# Designing a minibinder for a Uma2 family endonuclease

The target is a Uma2 family endonuclease from a Caldilineaceae bacterium, possibly a single domain of the full protein. The site comprises a short helix, the neighboring strands and several surrounding loops. The binder has 72 residues and three helices, and every change is made to it. All structures and shifts in binding described here come from computation, not experiment.

Target sequence: MTTLFADYDLAKYDEEIAPEELTELGSFNHSYLQTKLAVLLFALEDYTALTELSLDVSGLDDKILRAKFKDSIKPDISVYSRRALDITEDVLKMAEMPLLAIEILSPMQAVQSLIDKVHAYFALGVRSCWIVYPYNRSVTVYTSPKTFTTYSTGDVVDETLNLRLPLAEIFS

Starting binder: QSALEALVQRIARELLRALRSGEGVTLEEFMEYFRQQYEEGDGDDEGDYQALAAIMEHRYLFFKRLVERQRQ

The two are predicted to dock like this:
Amino acid sequence: MTTLFADYDLAKYDEEIAPEELTELGSFNHSYLQTKLAVLLFALEDYTALTELSLDVSGLDDKILRAKFKDSIKPDISVYSRRALDITEDVLKMAEMPLLAIEILSPMQAVQSLIDKVHAYFALGVRSCWIVYPYNRSVTVYTSPKTFTTYSTGDVVDETLNLRLPLAEIFS
Amino acid sequence: QSALEALVQRIARELLRALRSGEGVTLEEFMEYFRQQYEEGDGDDEGDYQALAAIMEHRYLFFKRLVERQRQ
């Protein structure tokens, strides 16, 4: 039995008391920001931004962590060096890790899932990871699981990718 | 299932109960309480805390709005 706490399950607890408009705001806001960021990043000449791309986790040496993801892990946005669409060679699970993986916080975000994703990305060789916080209009840039900077005004700066985006452009 | 998931569930329940009882719990007070609870439960990873804190801040704002709407 996964519920050792008979009184409450966090997902059930939140679902039972969440107002419909707050739940919808989370889903709309998540989709909105995913689209906005993907557009801004895809427009950069040096990069290709992809949404919902499945990444192969077979290279993750930590067997306990790997088992949590089954066959793949899927960032909200994956950022690669510039590359072109090849309609003759489709890839179902990407073996090459992105330079940057972006997670946009949802209202019902499972706590352990987010933490596990951040650790997995760096263990797989992703160079930077962003967590985007819609409610407070901020972005945290991780360069390792323990090294991070949070931006709430001005520009988001990712020195690893030599990348800068105005927060005002992201959250407009 | 995990110890972190259990901590989040307990603290969220405590917060909702406090807000429904009319206690004036500020975001700052709640986040300080959460940090103390995280540290007491073996938490010392600042990166993990940063991710958890973002979730807990969102929970606070969500519950506060919920309680305010229920009073109307």

## Helices 1 and 3 at the interface

The first design puts tryptophan in place of Glu5 and methionine in place of Leu52, and predicted affinity falls relative to the start. Glu5 in helix 1 originally hydrogen-bonds to the backbone of target Gln112, while Leu52 in helix 3 rests on target Val111 and Ile115. Either larger side chain might crowd this patch, but the variant cannot be placed reliably.

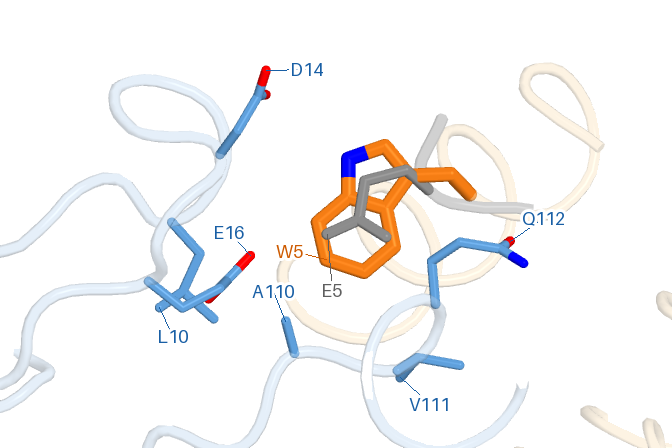
Tryptophan in place of Glu5 near target Ala110, Val111 and Gln112, with the old side chain gray, the new one orange and target residues blue. Each close-up shows one of several predicted models, with close polar atoms joined by dashes; only those that persist from model to model count as bonds in the text.

A design with tryptophan in place of Leu52, leucine in place of Ile55, arginine in place of His58 and tyrosine in place of Arg65 is classed as lowering computed affinity. The original residues line helix 3, meeting target Val111, Leu114, Pro107 and Tyr135, among others. The new binding geometry is uncertain, and no single change can be blamed.

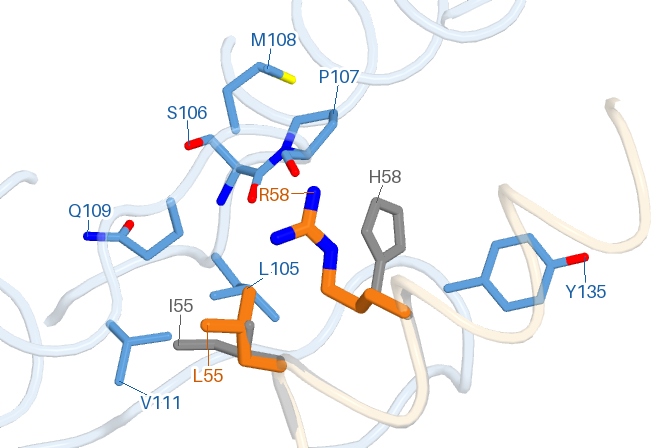
Arginine in place of His58 and leucine in place of Ile55, overlaid on the earlier pose near target Pro107, Val111 and Tyr135.

With lysine in place of Leu16, predicted affinity stands below that of the starting design, still the best so far. The leucine lies against target Tyr13. A charged side chain may suit that aromatic contact poorly, though no dependable pose confirms this.

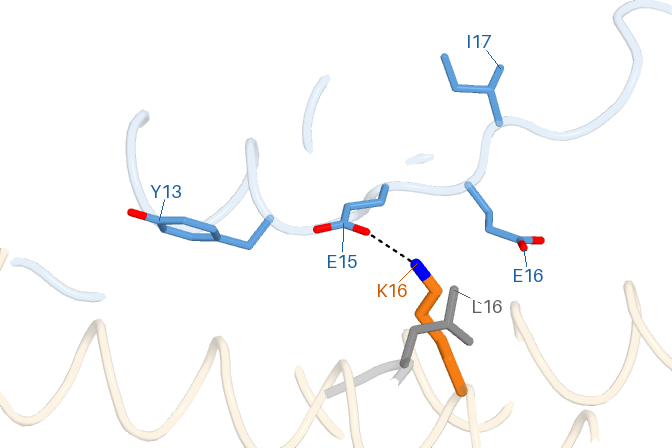
Lysine in place of Leu16, near target Tyr13 and Ile17.

If the binder takes glutamate in place of Asp45 and lysine in place of Arg65, recognition is expected to stay about the same. Asp45, in a loop, only grazes target His119, Pro145 and Lys146, and Arg65 leans on target Tyr135. Both changes preserve charge, which may explain the tolerance, but the pose is uncertain and neither is kept.

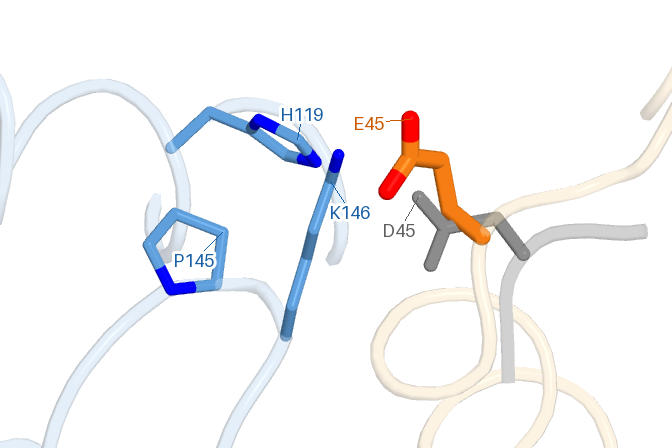
Glutamate in place of Asp45, near target His119, Pro145 and Lys146.

As a result of phenylalanine in place of Leu4, proline in place of Glu46, glutamate in place of Leu52 and proline in place of Arg69, predicted affinity is lost. Glu46 originally touches target Phe148, and Arg69 forms a salt bridge with target Glu21. Prolines can disrupt helix 3, and glutamate at 52 would bring charge to a hydrophobic patch. Without a trustworthy pose, these remain possibilities.

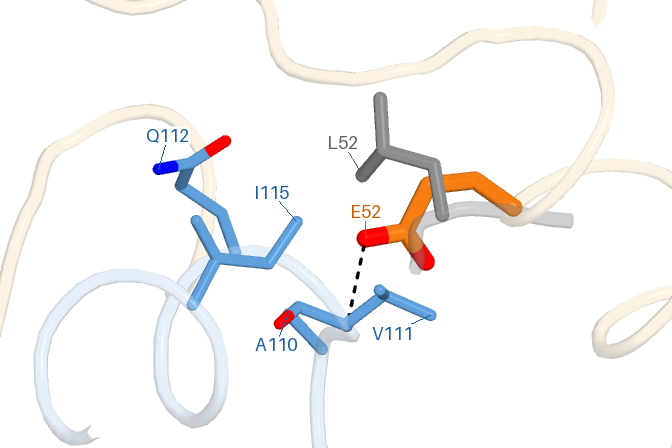
Glutamate in place of Leu52, near target Val111 and Ile115.

With lysine in place of Arg20 in helix 1, the modelled binder holds the target about as before. The arginine has no stable contact and the lysine merely brushes target Leu10 and Asp14, so little seems at stake. The starting design remains the reference.

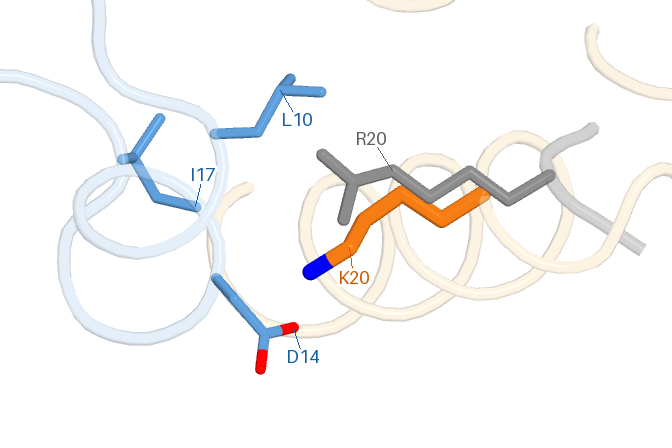
Lysine in place of Arg20, near target Leu10 and Asp14.

## Around the target's short helix and strands

Following glutamine in place of Glu14 and glycine in place of Ala54, predicted affinity increases, and both changes carry forward. Position 14 in helix 1 has no lasting contact either way. Ala54 sits against target Tyr133, whereas glycine only skims it and target Leu105 and Asn136. The pose shifts, and binder Leu16 leaves target Tyr13. Removing the methyl group may let helix 3 settle differently, but the contacts do not clearly explain the gain.

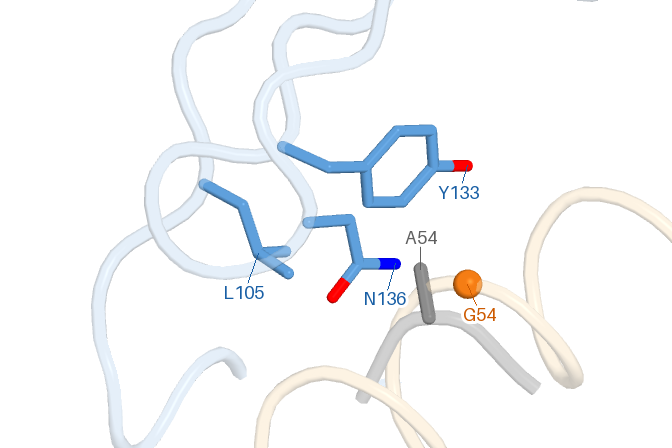
Glycine in place of Ala54, near target Leu105, Tyr133 and Asn136.

The design with aspartate in place of Glu5, glutamine in place of Glu29 and leucine in place of Ala51 ranks as affinity-enhancing in the prediction and becomes the best so far. Asp5 keeps the hydrogen bonds to the backbone of target Val111 and Gln112, while Gln29 brings a new contact from helix 2 to target Phe5. Leu51 retains the backbone hydrogen bond to target Tyr142 and reaches target Leu114, Ile115, Val118 and Ile131. Filling this hydrophobic pocket plausibly helps, though its effect is not isolated.

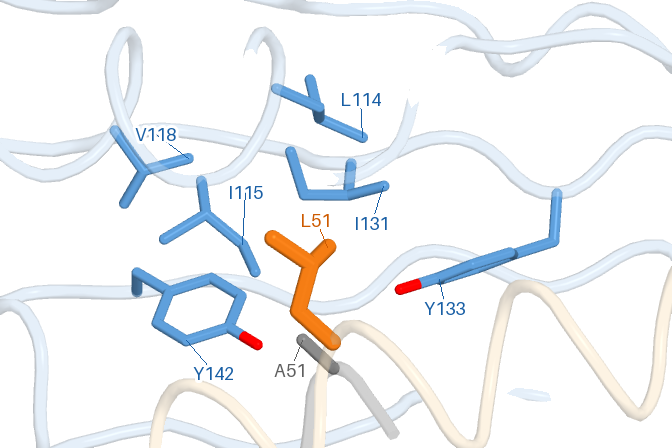
Leucine in place of Ala51, among target Leu114, Ile115, Val118 and Ile131.

Computed affinity with alanine in place of Glu32 is roughly level with the best design so far. Neither residue makes steady contact from this part of helix 2, and the change is dropped.

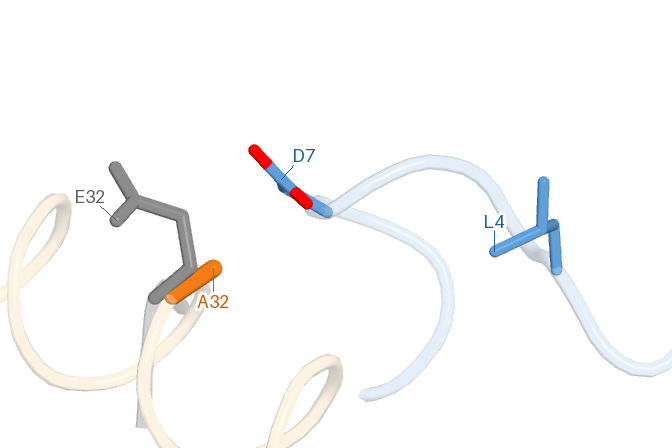
Alanine in place of Glu32, with target Leu4 and Asp7.

Given lysine in place of Leu4, serine in place of Val8, valine in place of Leu52 and tyrosine in place of Leu61, recognition is predicted to improve. All four are kept. Position 4 moves from target Val111 to Ile115, Ser8 loosens its contact with target Val111, and Val52 still covers both. Tyr61 keeps target Tyr135 but gives up Asn136. Smaller side chains may ease the fit around target Val111, although the credit cannot be divided.

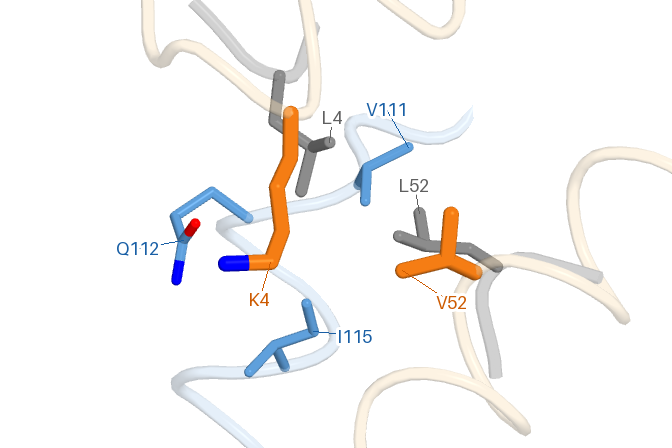
Lysine in place of Leu4 and valine in place of Leu52, near target Val111 and Ile115.

## The flanking loops and the target's N-terminal region

Aspartate in place of Gly47 brings a gain in predicted affinity and is retained. Near the start of helix 3, the glycine's backbone hydrogen bond to target Tyr142 gives way to a salt bridge with target Lys146. That charge pairing probably contributes, as may new contacts from binder Arg59 and Phe63 to target Met108.

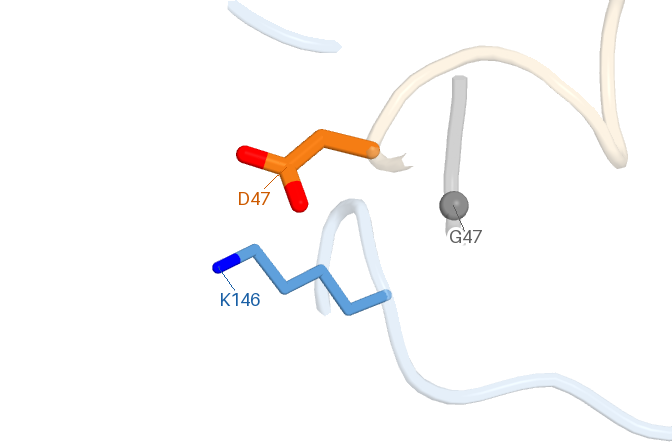
Aspartate in place of Gly47 beside target Lys146, with the old binder overlaid on the new pose.

Once it has lysine in place of Arg17, histidine in place of Glu28 and leucine in place of Gln50, the binder is expected to bind more loosely than the best design so far. Lys17 trades a salt bridge with target Glu15 for bridges with Asp14 and Glu16, and Leu50 stays on target Phe148. Position 28 loses target Phe5, and binder Leu51 loses target Tyr142. The lost packing may outweigh the new charge pairs, and the set is discarded.

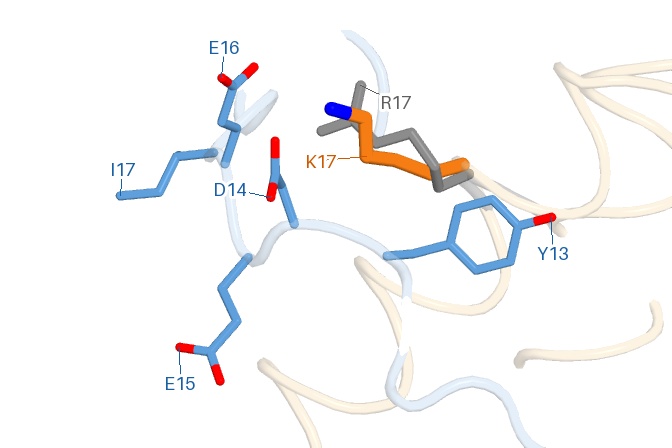
Lysine in place of Arg17, near target Asp14, Glu15 and Glu16.

Predicted affinity decreases with lysine in place of Glu28, leucine in place of Phe62 and phenylalanine in place of Leu66, so none is kept. Position 28 again loses target Phe5. Both helix 3 positions let go of target Leu25, though Phe66 finds target Leu22, and binder Arg59 loses target Pro107 and Met108. Any of these losses could matter.

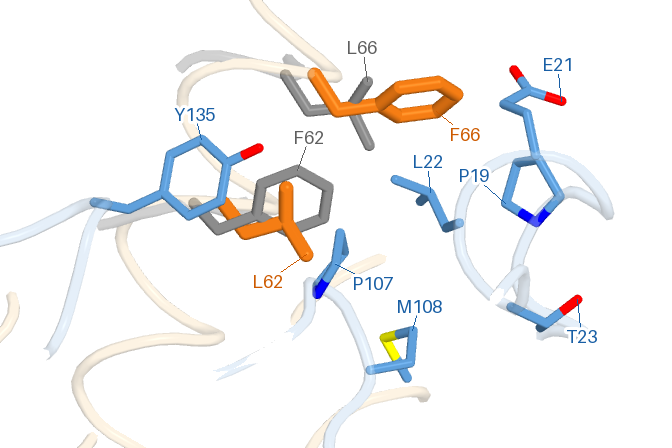
Leucine in place of Phe62 and phenylalanine in place of Leu66, near target Leu22, Pro107 and Tyr135.

The design with glutamate in place of Arg13 in helix 1 is classed as about neutral for computed affinity and is set aside. Glancing contacts with target Glu15 and Ile17 become packing on target Leu22, perhaps offset by binder Phe63 leaving target Met108.

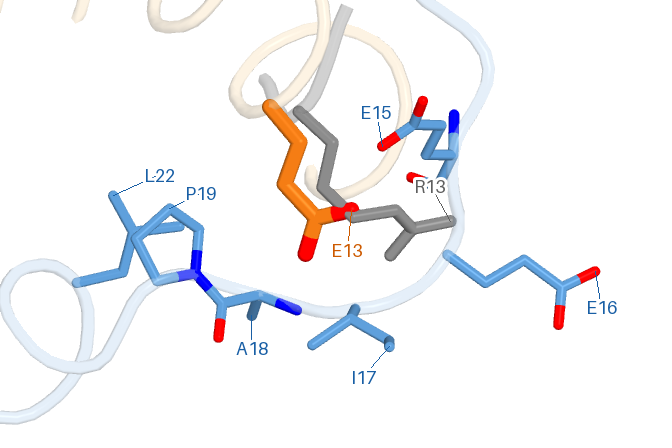
Glutamate in place of Arg13, near target Glu15, Ile17 and Leu22.

With serine in place of Ala12, arginine in place of Glu23 and valine in place of Ile55, predicted affinity stands above the best design so far, and all three are adopted. Position 12 remains marginal. Loop residue 23 gives up hydrogen bonds to target Tyr8 and Tyr13 and a salt bridge with target Lys12. Val55 keeps target Val111 but loses Leu114. Binder Gln14 gains target Asp14, yet the contacts leave the improvement largely unexplained.

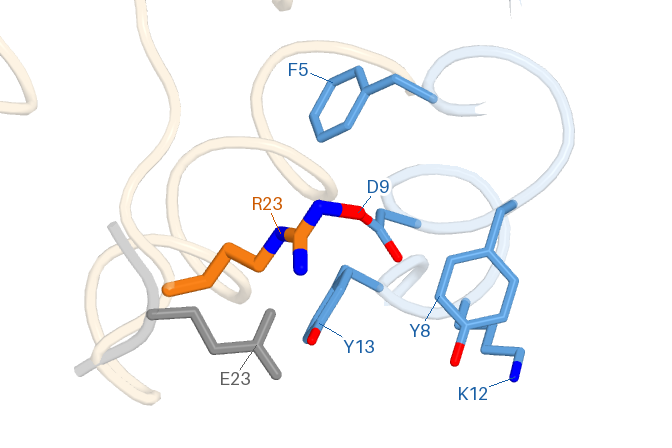
Arginine in place of Glu23, with target Tyr8, Lys12 and Tyr13.

## What the target asks of a binder

This last design is the best overall, predicted to bind far better than the start, with a confidently modelled interface.

Final binder: QSAKDALSQRISRQLLRALRSGRGVTLEQFMEYFRQQYEEGDGDDEDDYQLVAGVMEHRYYFFKRLVERQRQ

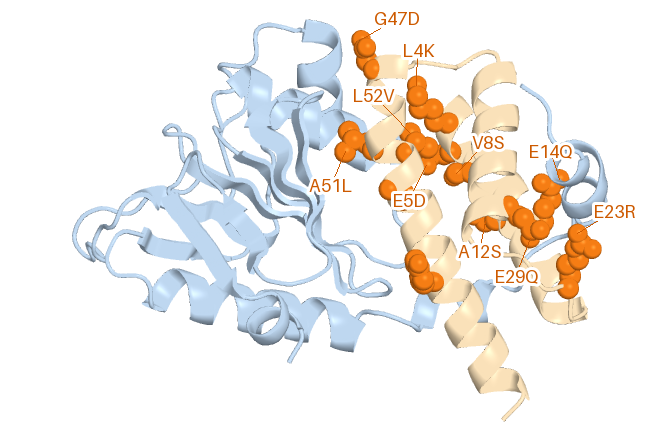
The final complex, with the target pale blue, the binder pale orange and side chains that differ from the start as orange spheres.

The predictions favor an interface carried by helix 3. Leucine at binder position 51 and compact valines at 52 and 55 cover the target's hydrophobic Val111, Ile115 and Val118, with glycine at 54. Binder Asp47 pairs with target Lys146, the only gain traced to a single change, and binder Asp48 hydrogen-bonds to target His119. Binder His58, Arg59, Tyr61 and Phe62 engage the loops around target Pro107 and Tyr135. From helix 1, Asp5 accepts the target's backbone hydrogen bonds at Val111 and Gln112, and Arg17 pairs with target Glu15.

Lysine at binder position 16 is disfavored, at least in the starting design. Designs with larger or charged residues at 52, prolines in helix 3, replacements for Glu28 or leucine at 62 also fare worse in prediction, though always alongside other changes.